Single substitutions in a minibinder against a phage tail assembly chaperone

The target is a tail assembly chaperone from unclassified Caudoviricetes, possibly one domain of it.

Target sequence: MQIRGGESRPEIFGGIMKELTLNTGEIEYRLNDKCTVRFNPTDPAFADRIYSALDELSRKQESKNPDNMSTRETFDYLRKLDAEMRETIDGCFDTPVCEPLFGKMSVYASAEGMPLWMNLMLAIIDEFDDGIKREKAFHSEKLAKYTKKYSR

Starting binder, a 90-residue minibinder: PPPPPPPPSSSDFPPPMIRFMKEMDSRFREADRKGGDDRDRRRRSRRELFRKLWRKLSDNNDFFGFGGITRMFFFFFYLLARAFARLYYN

Co-folded model of the target and the binder:
């Protein structure tokens, strides 16, 4: 008969969970004060996600000649285009953005000479431009300080 | 650092569209360079370029139709990928 008394209770020491914090470079953005998105504007994986989603969409969409379509067929096709684009765009973010931003308006409606989806993408491109330039400026400022420190 | 996304494949587009996309990529890089540190100028130049692109593509039903609209997204995000790559290669 073996004695289970030889199996001591596990010693519960060093079970302190410590927190490490770091800056991921993610920024929270309010889009027209209608929704919030979160991304790092220098993140190539996010850029790749947008690129890949739009490439996939472009390969599956069919061209239609509107001259060969009834009025009903044309509006049904435009509604399909809107739905597909909304799904593609919303899939690139942590939360859907098209409904809060555009409501019942099609993403192909125009503002300032371009469709609404292009205006959204240009706002993101603007922020990537700003983010990349902020990092270049930060990098150049550190180099300039280092160079001054070690010149004569 | 990850490489930039590949450019559009020539087998995926008609030759006139490929030439147009290369021209627009060149014009985008020139406009971005001319804007320099002036953020507002770069934004305005970018919008002027894409507005002209949208107008031209909307007027050319033989090459673009409704499917061409989707290919314009590829061009926009190709330019986005190029802007990101400047952080790593310049």
């Amino acid at each position: 008969m073996q004695i289970r008394g030889g199996e001591s209770r596990p010693e519960i020491f060093g079970g302190i969970m410590k927190e490490l914090t770091l800056n991921t470079g993610e920024i929270e953005y309010r889009l027209n004060d209608k929704c919030t998105v979160r991304f790092n504007p220098t993140d190539p994986a996010f850029a790749d996600r947008i690129y890949s989603a739009l490439d996939e969409l472009s390969r599956k969409q069919e061209s239609k000649n509107p001259d060969n379509m009834s009025t009903r067929e044309t509006f049904d096709y435009l509604r399909k285009l809107d739905a597909e684009m909304r799904e593609t765009i919303d899939g690139c973010f942590d939360t859907p953005v098209c409904e809060p931003l555009f409501g019942k308006m099609s993403v192909y409606a125009s503002a300032e000479g371009m469709p609404l989806w292009m205006n959204l993408m240009l706002a993101i491109i603007d922020e990537f431009d700003d983010g990349i330039k902020r990092e270049k400026a930060f990098h150049s400022e550190k180099l300039a300080k280092y160079t001054k420190k070690y010149s004569r | 650092p990850p490489p930039p996304p590949p450019p559009p494949s020539s087998s995926d587009f008609p030759p006139p569209m490929i030439r147009f996309m290369k021209e627009m990529d060149s014009r985008f890089r020139e406009a971005d360079r001319k804007g320099g540190d002036d953020r507002d100028r770069r934004r305005r130049s970018r919008r002027e370029l894409f507005r002209k692109l949208w107008r031209k593509l909307s007027d050319n039903n033989d090459f673009f139709g409704f499917g061409g609209i989707t290919r314009m997204f590829f061009f926009f995000f190709y330019l986005l990928a190029r802007a990101f790559a400047r952080l790593y290669y310049n």

All structures and binding effects reported here are computed predictions, and none comes from measurement.

Round 1. The predicted outcome of R to I at position 47, compared with the starting binder, is a large loss. In the binder's second helix, R47 lies against target M114 and L122 and forms a salt bridge with D126. With isoleucine, the binder can no longer be placed reliably. Losing the arginine's charge and reach is a plausible cause. The starting binder remains the incumbent.

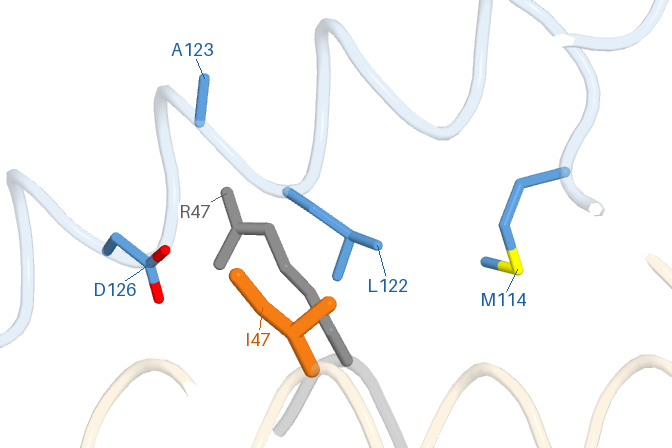
R to I at position 47 near target M114, L122 and D126, with the old side chain gray, the new one orange and target residues blue. Dashes in these pictures mark polar contacts in a single prediction; some don't hold up in repeat predictions, and the text doesn't count them.

Round 2. D to Y at position 32, in the first helix, has a neutral influence on predicted binding. The aspartate pairs with target K133 but sits close to the like-charged D129, whereas tyrosine only grazes both. An attraction and a repulsion disappear together and may cancel. The incumbent stands.

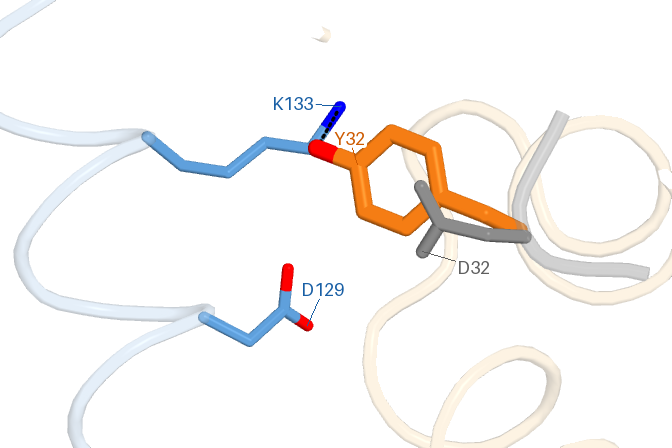
D to Y at position 32, with target D129 and K133.

Round 3. When introduced into the third helix, F to A at position 73 has no appreciable effect on modelled binding. The phenylalanine rests against target W117. With alanine the binder shifts, position 73 meets both L54 and W117, and binder F76 reaches target M121. This resettling may compensate for the missing ring. Alanine is not adopted.

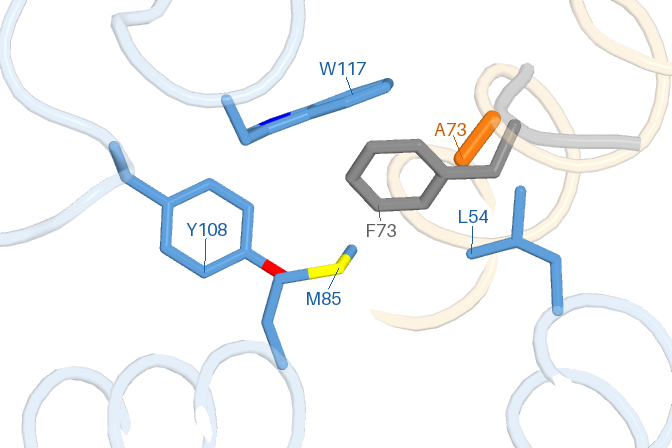
F to A at position 73, with target L54 and W117.

Round 4. The variant with A to L at position 83 is predicted to bind about as strongly as the incumbent. At this third-helix site, both side chains merely brush target I132, so the added bulk appears to find little to engage. The incumbent is unchanged.

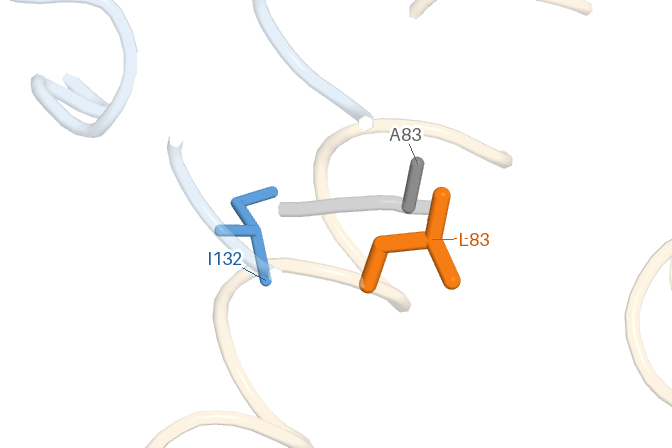
A to L at position 83, with target I132.

Round 5. For F to M at position 73, the prediction is that binding is unaffected. Methionine takes over the contact with target W117, and a flexible nonpolar chain seems to serve as well as an aromatic ring. F73 stays.

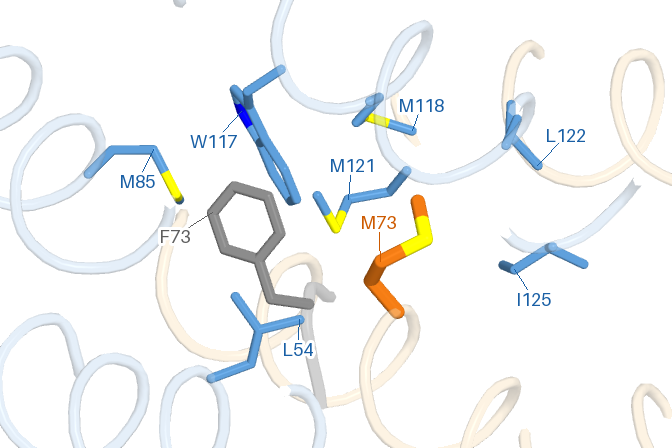
F to M at position 73, with target W117 and its neighbours.

Round 6. The computed outcome of F to M at position 66 is a draw with the incumbent. Early in the third helix, F66 nestles against target Y77 and L81, while methionine only skims Q61, S63 and N65. Binder R43 also loses its salt bridge to target D130, and binder F84 gains contact with target A47. The contacts do not explain why the losses cost so little. F66 is retained.

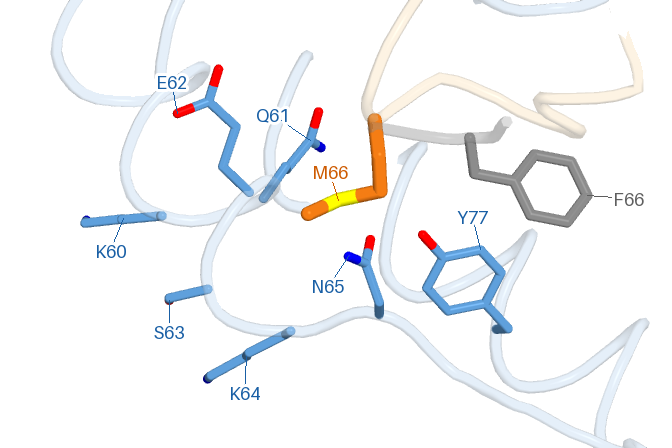
F to M at position 66, with target Q61, S63, N65 and Y77.

Round 7. F to K at position 77, in the third helix, favors predicted binding. The phenylalanine lies against target I50 and Y51. Lysine runs alongside Y51 and L54 and forms a salt bridge with D55, so it probably suits this border between nonpolar and acidic surface. The binder also shifts: its F64 meets target T74 and its F73 meets L57 and S58, although its R42 loses the bridge to D129. This variant becomes the incumbent.

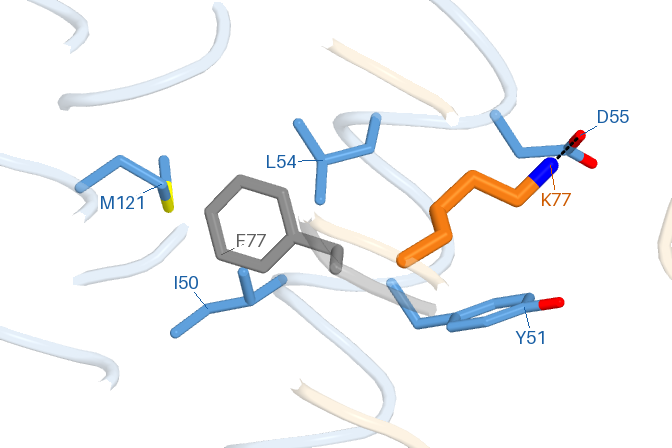
F to K at position 77, with target I50, Y51, L54 and D55.

Round 8. When introduced into this binder, L to I at position 80 leaves expected binding about the same. This third-helix leucine touches target I50, Y51 and F128, and isoleucine exchanges Y51 for I125. The hydrophobic patch appears to accept either branching pattern. L80 is kept.

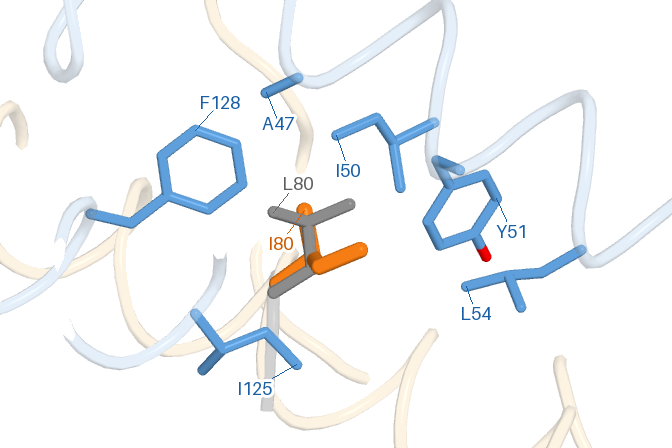
L to I at position 80, with target I50, Y51, I125 and F128.

Round 9. The variant with F to Y at position 76 is predicted to bind less strongly than the incumbent. F76 sits in the third helix among target L54, W117, M118, M121, L122 and I125. Tyrosine gains I50 and a hydrogen bond to the M121 backbone but gives up W117 and L122, and binder W54 loses target M118. The new bond probably does not repay the cost of fitting a hydroxyl into this nonpolar pocket. The substitution is discarded.

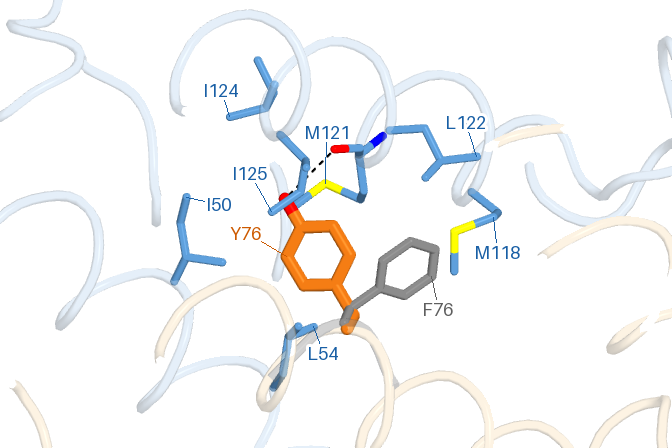
F to Y at position 76, with target L54, M118, M121, L122 and I125.

Round 10. For A to L at position 83, now in the binder carrying K77, the prediction is improved binding. Alanine scarcely reaches target D129 and I132, whereas leucine settles against I125. Binder D32 and R42 also form salt bridges with target K133 and D129, respectively. The same substitution was neutral in round 4, which suggests that the shift accompanying K77 brings hydrophobic surface within reach. L83 joins K77 in the incumbent.

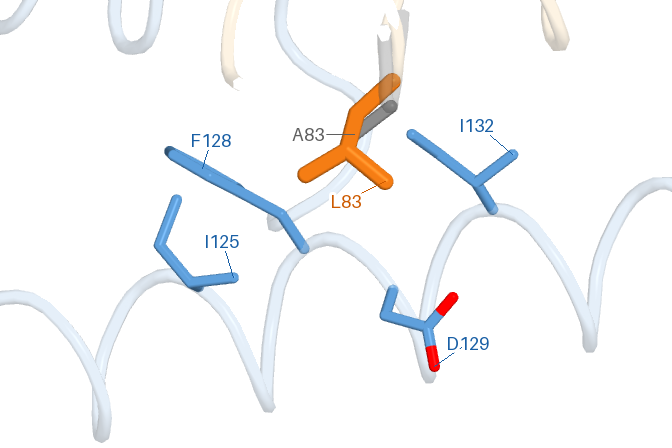
A to L at position 83, with target I125, F128, D129 and I132.

Round 11. The modelled outcome of F to K at position 74 is a gain over the incumbent. This third-helix phenylalanine contacts target S58, while lysine only grazes S58 and E62. Farther away, binder A31 and K34 gain backbone hydrogen bonds with target K133, and binder D32 moves from K133 to K136. Lysine may suit the polar, acidic surroundings better than a ring, but its own contacts do not account for the gain. K74 is carried forward.

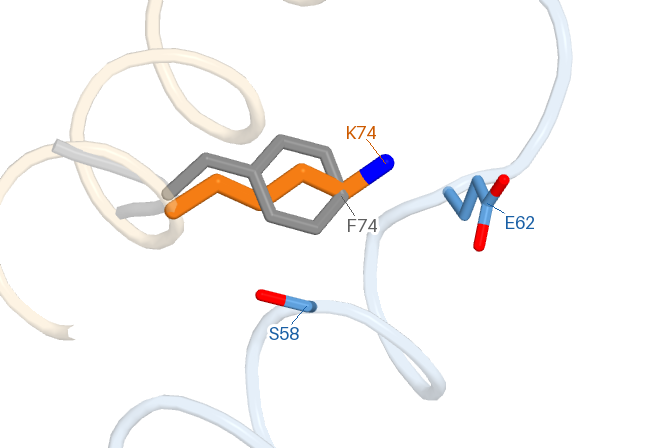
F to K at position 74, with target S58 and E62.

Round 12. F to L at position 73 is neutral for predicted binding. F73 now touches target L54, L57, M85 and W117. Leucine keeps L57 and W117, loses the others and adds S58. As with alanine and methionine earlier, the site seems not to need a ring. The incumbent stands.

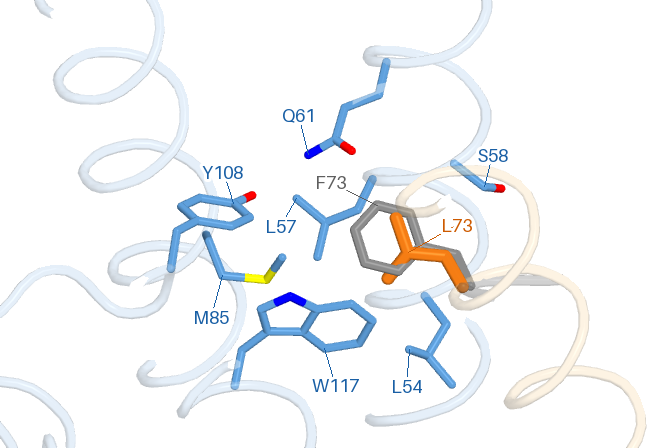
F to L at position 73, with target L54, L57, S58, M85 and W117.

Round 13. When introduced at the end of the third helix, L to F at position 87 impairs predicted binding. Leucine contacts target I132, and phenylalanine adds T42, E135 and K136. However, binder A31 and K34 lose their hydrogen bonds with target K133, and binder D32 parts from K136. The larger ring may displace this neighbouring part of the interface. L87 is retained.

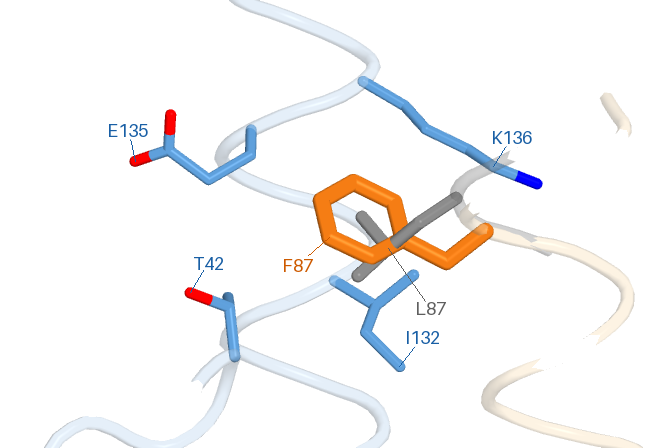
L to F at position 87, with target T42, I132, E135 and K136.

Round 14. The variant with T to V at position 70 is expected to bind about as well as the incumbent. In the third helix, threonine touches target Q61, and the similarly shaped valine also reaches S58 and E62. The hydroxyl seems dispensable, and a methyl group offers little to these polar neighbours. T70 stays.

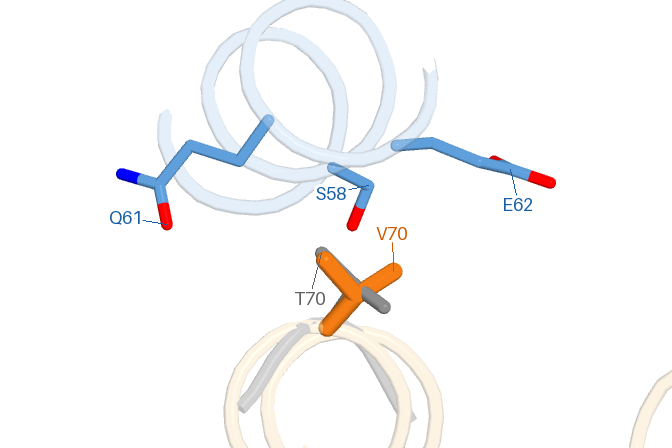
T to V at position 70, with target S58, Q61 and E62.

Round 15. For P to L at position 4, computed binding is essentially unchanged. Neither residue makes lasting contact with the target from the binder's N-terminal loop, which is probably why the exchange matters little. It is not adopted.

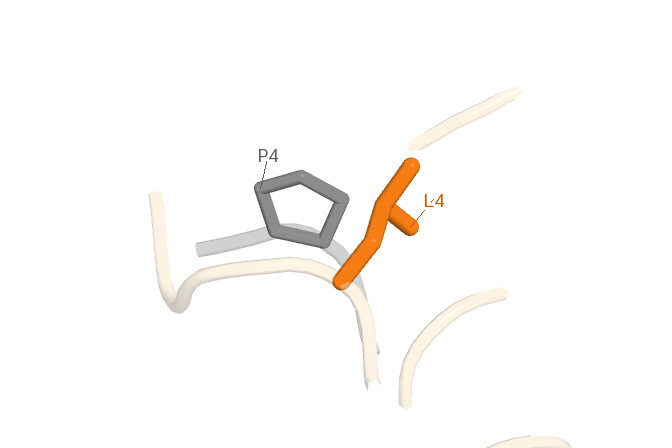
P to L at position 4, with no target residue close enough to be drawn.

Round 16. The predicted outcome of I to T at position 69 is a tie with the incumbent. The third-helix isoleucine leans against target Y108, while the smaller, more polar threonine meets W117 instead. One aromatic partner may simply stand in for another. I69 is kept.

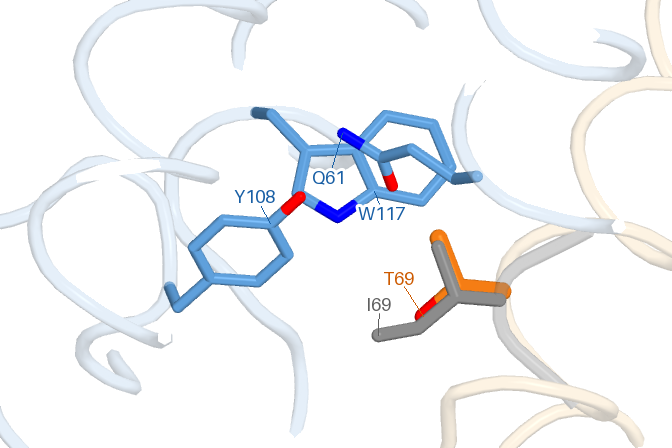
I to T at position 69, with target Y108 and W117.

The best design is the variant from round 11, which carries K74, K77 and L83. It is predicted to bind far better than the starting binder, and its interface is modelled with confidence.

Final binder sequence: PPPPPPPPSSSDFPPPMIRFMKEMDSRFREADRKGGDDRDRRRRSRRELFRKLWRKLSDNNDFFGFGGITRMFKFFKYLLARLFARLYYN

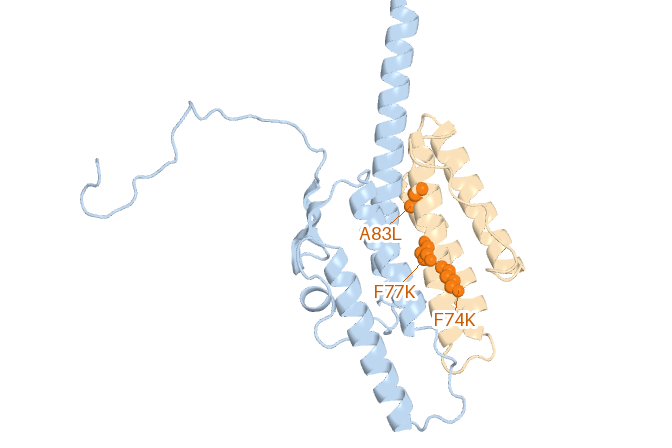
The final complex, with the target pale blue, the binder pale orange and the side chains that differ from the start as orange spheres.

Against this target, the predictions favor a hydrophobic core bordered by positive charge. Binder F76, L80, L83 and F84 cover a nonpolar surface that includes target I50, L54, W117, M121, I125, F128 and I132, while binder F50 and W54 lie against target M118. Position 76 favors phenylalanine over tyrosine, position 80 accepts leucine or isoleucine, and position 83 benefits from leucine once K77 is present.

At the border, binder R39, R42, R43, R46 and R47 pair with the target's acidic stretch from D126 to D130, although only R47 was tested. Lysine is favored over phenylalanine at position 77, where it reaches target D55, and at position 74, near target E62.

Position 73 tolerates nonpolar side chains of varied size, and the substitutions tried at 4, 32, 66, 69 and 70 make little difference. The predictions argue against replacing R47 with a short hydrophobic residue, adding a hydroxyl at position 76, or enlarging L87 to phenylalanine, where new local contacts come with losses elsewhere.